Interviewer: The target is the cyclic-phosphate processing Receiver domain-containing protein from Actinomycetes: MMVSVLTVLVDDLRSFTDGRAALVARTSADAVTLLGRHRHDHIDELWLDHDLGGTDTIWPVVTLLEQAAFDGTPFDIGAVLIHSANPPGAIRLNQTLRRWGYRVRAVPGSPAVGYR

The starting minibinder is: SMTVKEGIELTRELFPGDKEARTLFFVFFRAVLEELFDEDAELSPETAEKFRRMVREEAKKRGQ

Structure prediction before any mutation:
């Protein structure tokens, strides 16, 4: 049995357009729930957008990740990928998550994520 | 001197399973990390003293 790659995308509007399989959350609340279901799974890639529509942002997800790291049991994530078009938000996300020990990359304007 | 990581580890040792205490110290260390580069950074003398005071107060409340 082959182990499938687990990719999670948190983005209010966009999706992967390159055919890759992903679990998608459209709000911070849905993302927190989705990540909770995978609390003990290896997540290969977690793609985060900062702004999630209206007043919703990614920060509840960040807090979840911070809390897990503080507790000594961080989420098992291969890479966190920041694909936000909000440069100050993307910088802050990158710095915050790195300080807690997560592996983070900024991928602004990635062609893999777009509108359908 | 105490690093951020050492402070967090001490919190886990002193208050195992105590959600209220751990929430208090999570908020504290989250604020500290916003000013520092990573967990290996040393706390300032002032921050370390504040942490130790908070630990003493929380331990007293819990009969430790």
């Amino acid at each position: 049995m082959m182990v499938s790659v687990l990719t999670v995308l948190v983005d209010d509007l966009r999706s992967f357009t390159d055919g890759r399989a992903a679990l998608v959350a459209r709000t911070s609340a849905d993302a927190v729930t989705l990540l909770g279901r995978h609390r003990h799974d290896h997540i290969d890639e977690l793609w985060l957008d900062h702004d999630l529509g209206g007043t919703d942002t990614i920060w509840p997800v960040v807090t979840l990740l911070e809390q897990a790291a503080f507790d000594g049991t961080p989420f098992d994530i291969g890479a966190v990928l920041i694909h936000s078009a909000n440069p100050p938000g993307a910088i802050r996300l990158n710095q915050t998550l790195r300080r807690w020990g997560y592996r983070v990359r900024a991928v602004p304007g990635s062609p893999a994520v777009g509108y359908r | 001197s105490m690093t951020v990581k050492e402070g967090i580890e001490l919190t886990r040792e002193l208050f195992p399973g105590d959600k209220e205490a751990r929430t208090l110290f999570f908020v504290f260390f989250r604020a500290v990390l916003e000013e520092l580069f990573d967990e290996d950074a040393e706390l300032s003398p002032e921050t370390a003293e504040k942490f130790r005071r908070m630990v003493r107060e929380e331990a007293k409340k819990r009969g430790q």

Designer: All structures and binding changes here are computed predictions, not laboratory measurements.

Interviewer: The binder's Phe26, in helix 2, rests against target Thr63, Glu66, Gln67, Phe70 and Trp100. Does F26N weaken or strengthen the predicted association?

Designer: It weakens it, and no reliable bound arrangement emerges. A small, polar asparagine probably cannot cover the surface that the ring spans.

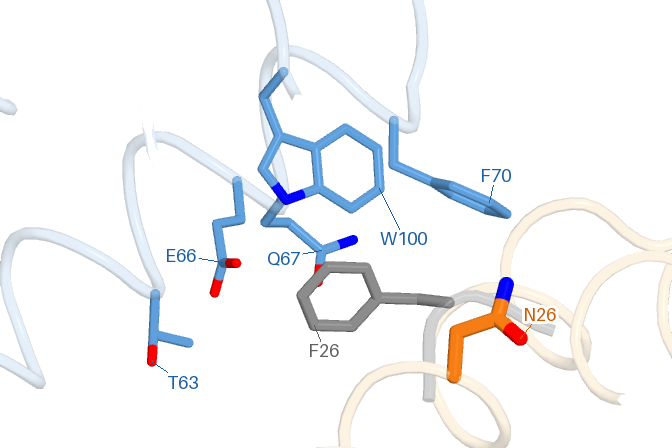
F26N, with the old side chain gray, the new one orange, and target Thr63, Glu66, Gln67, Phe70 and Trp100 blue. These views use one predicted model apiece and draw its polar contacts as dashes; only those that persist from model to model count as bonds in the text.

Interviewer: Binder Arg22 forms a salt bridge with target Asp71, and Phe29 meets target Phe70. Binder Leu33 contacts target Arg99 and Trp100, which Glu39 only grazes. Would R22D, F29R, L33I and E39L together change predicted binding?

Designer: Yes, the mutant is predicted to bind more weakly, its placement uncertain. Asp22 may repel target Asp71, and Arg29 puts charge beside a hydrophobic patch, but neither effect is isolated.

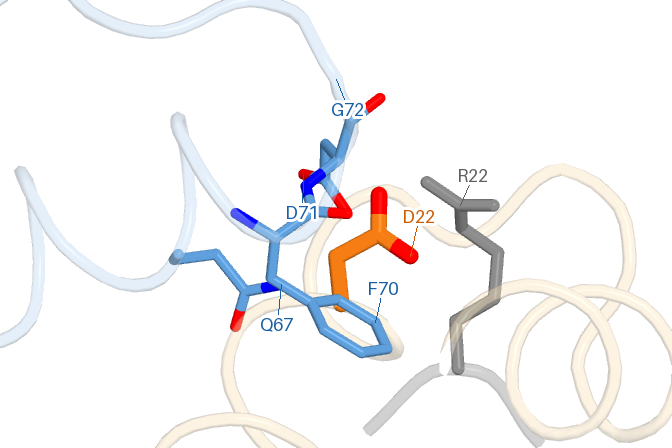
R22D laid onto the earlier pose, with target Gln67, Phe70, Asp71 and Gly72.

Interviewer: Binder Ile8 touches target Phe70 and Trp100, while Arg12 hydrogen-bonds to the target's Phe70 backbone. Do I8W and R12H, joined by F26Y and L33I, hurt or help?

Designer: They hurt predicted binding, leaving no dependable contacts to inspect. The larger side chains at binder positions 8 and 26 may crowd target Phe70.

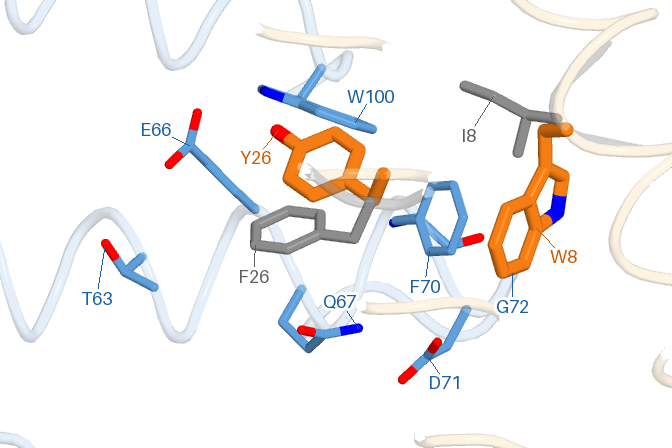
F26Y and I8W laid onto the earlier pose, with target residues including Phe70 and Trp100.

Interviewer: Binder Arg12 also lies against target Asp71 and Gly72, and Arg30 against target Glu66. Would a mutant with R12M and R30K outcompete the running best?

Designer: No, it is predicted to lose, and its docking is unclear. Lysine keeps the positive charge, so I suspect methionine, which cannot donate arginine's side-chain hydrogen bonds.

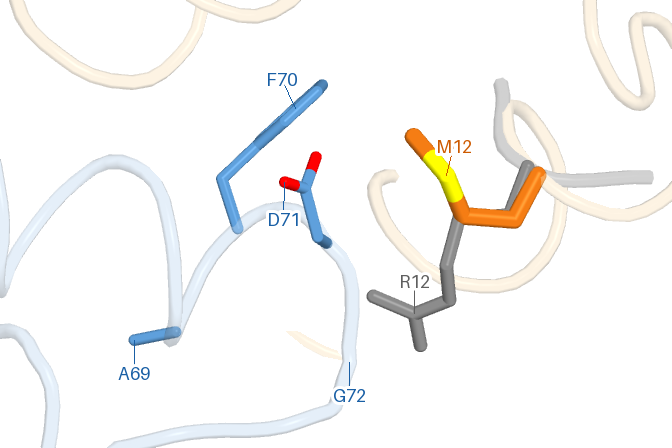
R12M beside target Ala69, Phe70, Asp71 and Gly72.

Interviewer: Glu39, in a binder loop, skims target Arg99 and Trp100. With E39M, would the complex be more or less stable?

Designer: Far more stable, by prediction, so this becomes the running best. Met39 settles against target Trp100, and binder Arg12 gains a hydrogen bond to the target's Ala69 backbone. A flexible, nonpolar side chain probably suits the indole ring better than a carboxylate, which prefers water.

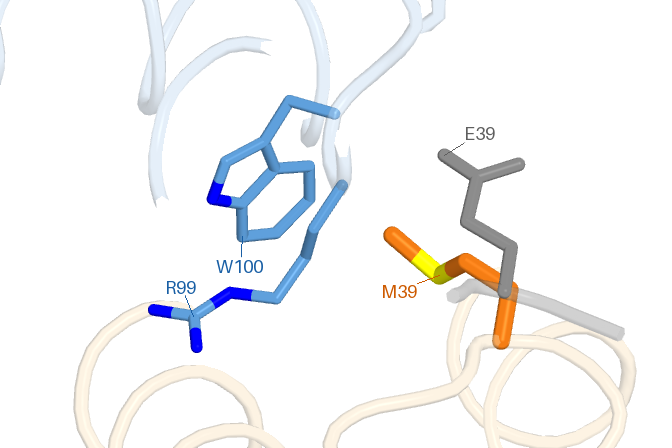
E39M beside target Arg99 and Trp100.

Interviewer: Binder Thr23, in helix 2, has no consistent target contact. Suppose T23Q were present. Would this be a poorer binder?

Designer: No, it is predicted to be about as good, and the swap is not kept. Gln23 just brushes target Gln67, apparently too lightly to matter.

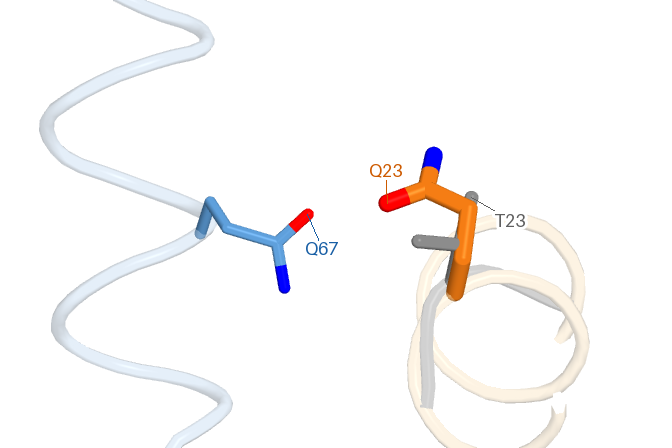
T23Q beside target Gln67.

Interviewer: Binder Arg12 now bonds to the backbone of target Ala69 and Phe70. Binder Leu33 leans on target Arg99 and Trp100, with a backbone hydrogen bond to the former. Do R12V and L33M weaken or strengthen the association?

Designer: They weaken it greatly in the prediction. Met33 preserves leucine's contacts, while Val12 scarcely reaches target Phe70. That points toward the lost arginine, though Met33 may contribute.

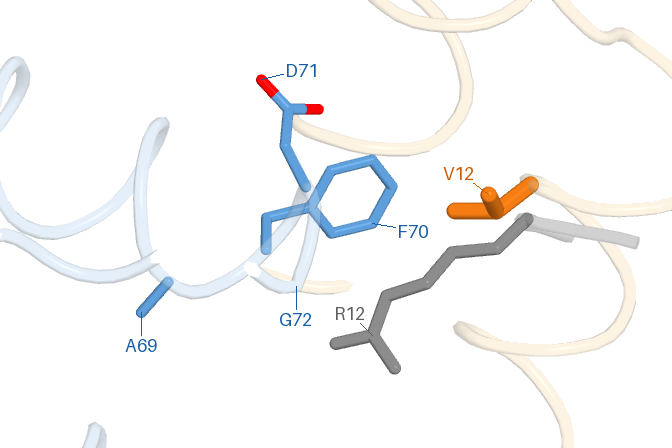
R12V with target Ala69, Phe70, Asp71 and Gly72.

Interviewer: Would R12M alone, replacing that same hydrogen-bonding arginine, leave the binder binding any differently?

Designer: Yes, it is expected to bind more weakly. Met12 touches target Phe70, and binder Leu36 gains a backbone hydrogen bond to target Arg99. Neither seems to make up for arginine's hold on the target backbone.

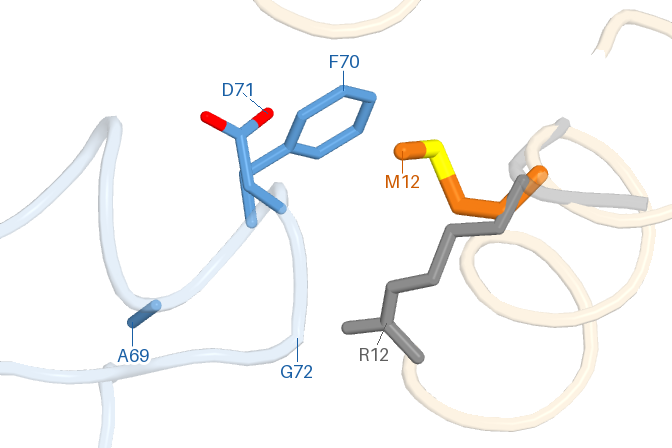
R12M with target Ala69, Phe70, Asp71 and Gly72.

Interviewer: Binder Arg30 now grazes target Thr63 and Glu66, while Leu33 sits against target Arg99 and Trp100. Do R30S and L33D hurt or help?

Designer: They hurt predicted binding badly, and no convincing complex forms. A likely cost is placing charged aspartate where leucine covers the target's tryptophan.

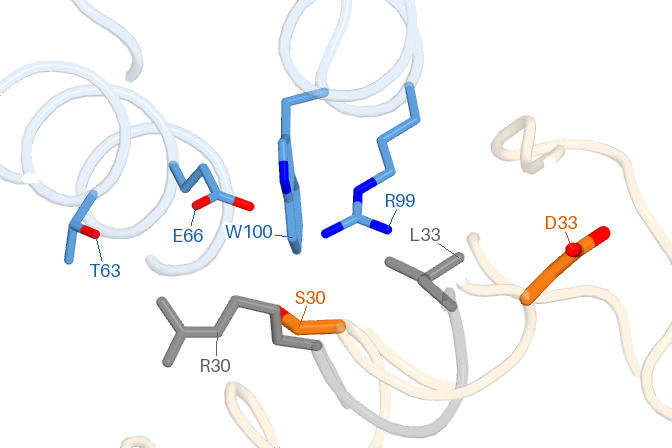
R30S and L33D with target Thr63, Glu66, Arg99 and Trp100.

Interviewer: Binder Phe26 spans target Thr63, Glu66, Gln67 and Phe70, and the binder's loop residue Phe37 brushes target Arg99. Would F26L with F37W outcompete the running best?

Designer: No, it is predicted to lose by a wide margin. Leu26 touches target Gln67, Phe70 and Trp100 but gives up Thr63 and Glu66, while Trp37 meets target Gln95. Leucine may lack the necessary reach, though either swap could be responsible.

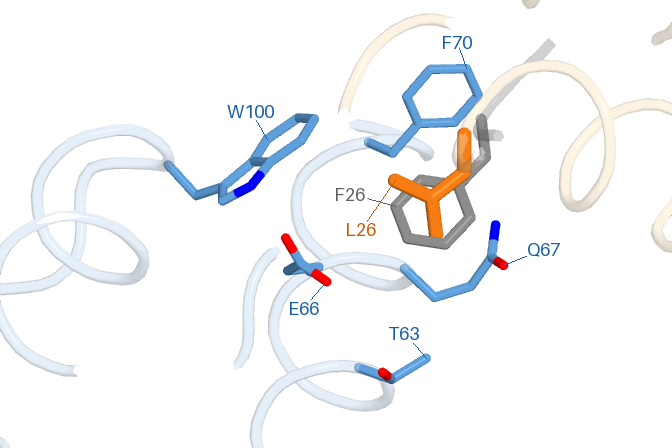
F26L with target Thr63, Glu66, Gln67, Phe70 and Trp100.

Interviewer: Binder Ile8 and Phe26 press on target Phe70, which Phe25 skims, and Arg30 lies near target Glu66. With I8L, F25E, F26L and R30I, would the complex be more or less stable?

Designer: Far less stable as modelled, with no trustworthy arrangement. Removing two rings and adding a charge probably spoils the nonpolar surroundings of target Phe70.

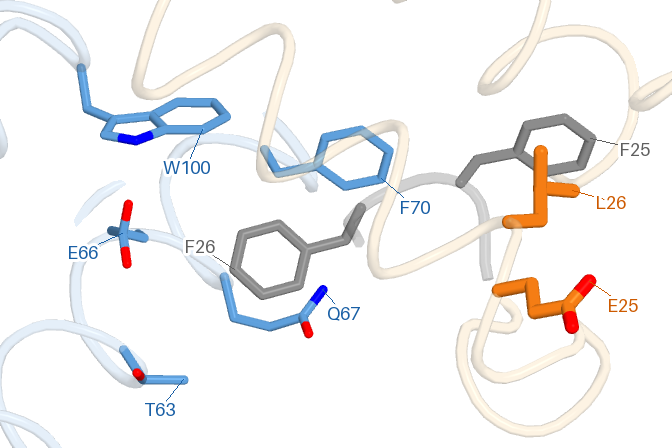
F26L and F25E laid onto the earlier pose, with target residues including Glu66, Phe70 and Trp100.

Interviewer: Binder Phe29 also lies against target Phe70. Suppose F29D were present, with R30T at its lightly contacting neighbor. Would this be a poorer binder?

Designer: Yes, a far poorer one by prediction, and its position is unresolved. Burying aspartate against an aromatic ring is plausibly the main penalty.

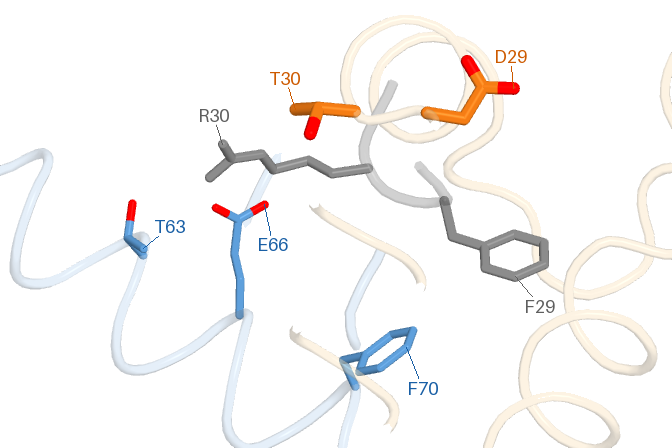
R30T and F29D laid onto the earlier pose, with target Thr63, Glu66 and Phe70.

Interviewer: Neither Thr23 nor the loop's Asp38 in the binder touches the target consistently. Does T23Q with D38S weaken or strengthen the association?

Designer: It strengthens the predicted association, and both swaps join the running best. Gln23 grazes target Gln67, Ser38 grazes target Arg99, and binder Phe25 settles onto target Phe70. Binder Leu36 and Met39 gain backbone hydrogen bonds to target Arg99, while Leu33 lets go of it. Since T23Q alone changes little, D38S probably matters, perhaps by letting the loop reposition.

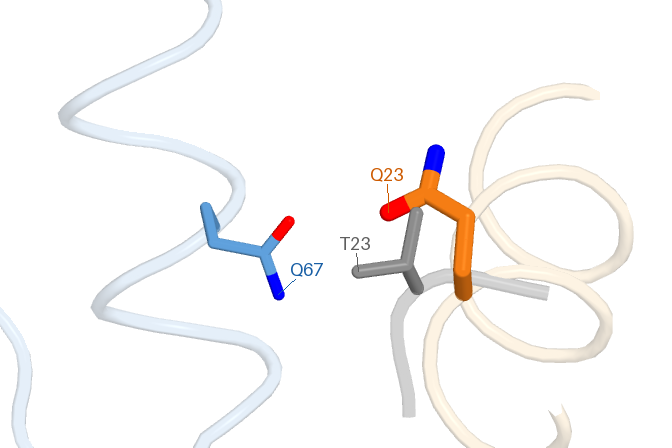
T23Q with target Gln67.

Interviewer: Binder Arg22 pairs with target Asp71, and Glu34 has a backbone hydrogen bond to target Arg99. Would R22H and E34R leave binding any different?

Designer: Yes, it is predicted to be weaker. His22 touches target Phe70 but lacks the salt bridge, and Arg34 approaches the like-charged target Arg92. Binder Phe25's packing and Met39's backbone bond also go. Poorer charge matching is a reasonable explanation.

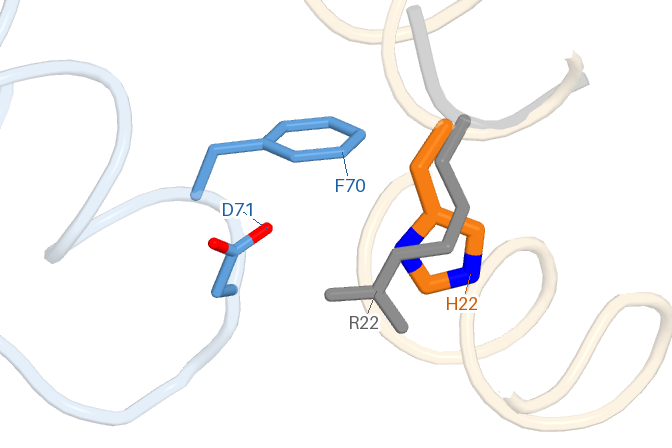
R22H with target Phe70 and Asp71.

Interviewer: Binder Lys19 and Ala59 make no regular target contact, while Gln23 and Phe37 skim target Gln67 and Arg99, respectively. Do K19A, Q23R, F37G and A59K hurt or help?

Designer: They help predicted binding, and all are carried forward. Of the new residues, only Gly37 even brushes the target. Binder Arg12 regains its bond to target Ala69, and Leu33 its packing against target Arg99, while the backbone bonds from binder Leu36 and Met39 disappear. These contacts do not clearly explain the gain.

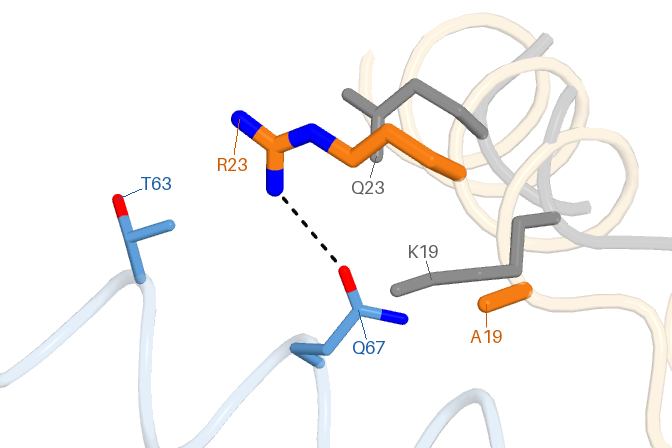
Q23R and K19A with target Thr63 and Gln67.

Interviewer: Binder Ile8 and Phe26 contact target Phe70 and Trp100, Phe25 grazes that Phe70, and Arg30 rests on target Glu66. Would a mutant with I8V, F25Y, F26I and R30G outcompete the running best?

Designer: No, it is expected to lose heavily, with no clear docking. Smaller side chains probably leave gaps, and glycine may loosen the binder's helix 2.

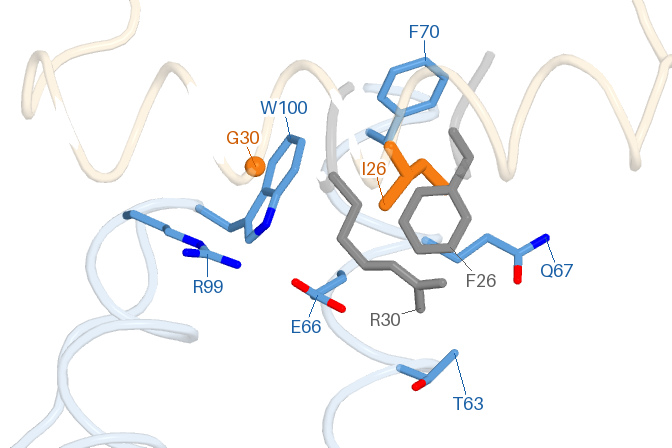
F26I and R30G with target residues including Glu66, Phe70 and Trp100.

Interviewer: Binder Phe25, in helix 2, only just reaches target Phe70. With F25W, would the complex be more or less stable?

Designer: More stable, the prediction says, and the swap is kept. Trp25 rests against target Phe70, probably because its larger ring closes the gap. Binder Arg30 gains contact with target Trp100, although Arg12 loses target Ala69, Asp71 and Gly72.

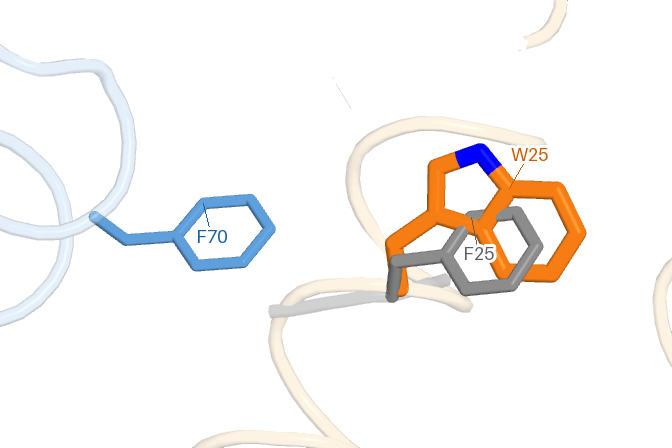
F25W beside target Phe70.

Interviewer: Which design is best overall?

Designer: That mutant, predicted to bind far better than the start, carries K19A, T23R, F25W, F37G, D38S, E39M and A59K: SMTVKEGIELTRELFPGDAEARRLWFVFFRAVLEELGSMDAELSPETAEKFRRMVREEKKKRGQ

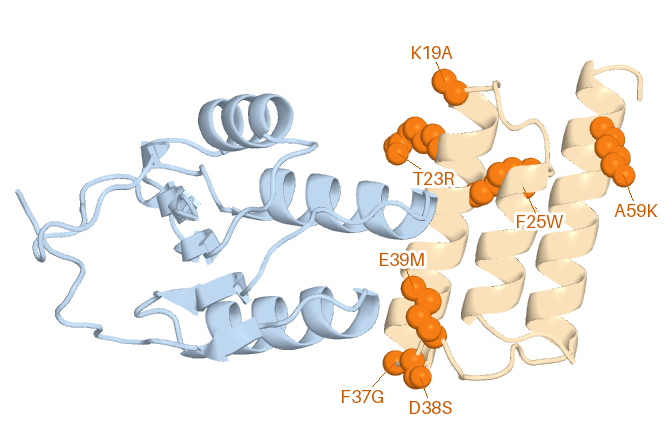
The whole final complex, with the target pale blue, the binder pale orange, and side chains that differ from the start as orange spheres.

Interviewer: What does this target want from a binder?

Designer: The predictions favor nonpolar cover for target Phe70 and Trp100. Binder Ile8, Thr11, Trp25, Phe26 and Phe29 surround the first, while Ile8, Leu33 and Met39 cover the second. Single swaps support tryptophan at 25, phenylalanine at 26 and methionine at 39.

Around that patch, they favor binder arginines: Arg12 for the target's Phe70 backbone, Arg22 for target Asp71, and Arg30 for a salt bridge with target Glu66. Only Arg12 is tested alone.

They disfavor shrinking binder position 26 or making position 12 nonpolar. Less certainly, since those swaps come in groups, they argue against charges at binder positions 25, 29 and 33, and against like charges facing target Asp71 or Arg92.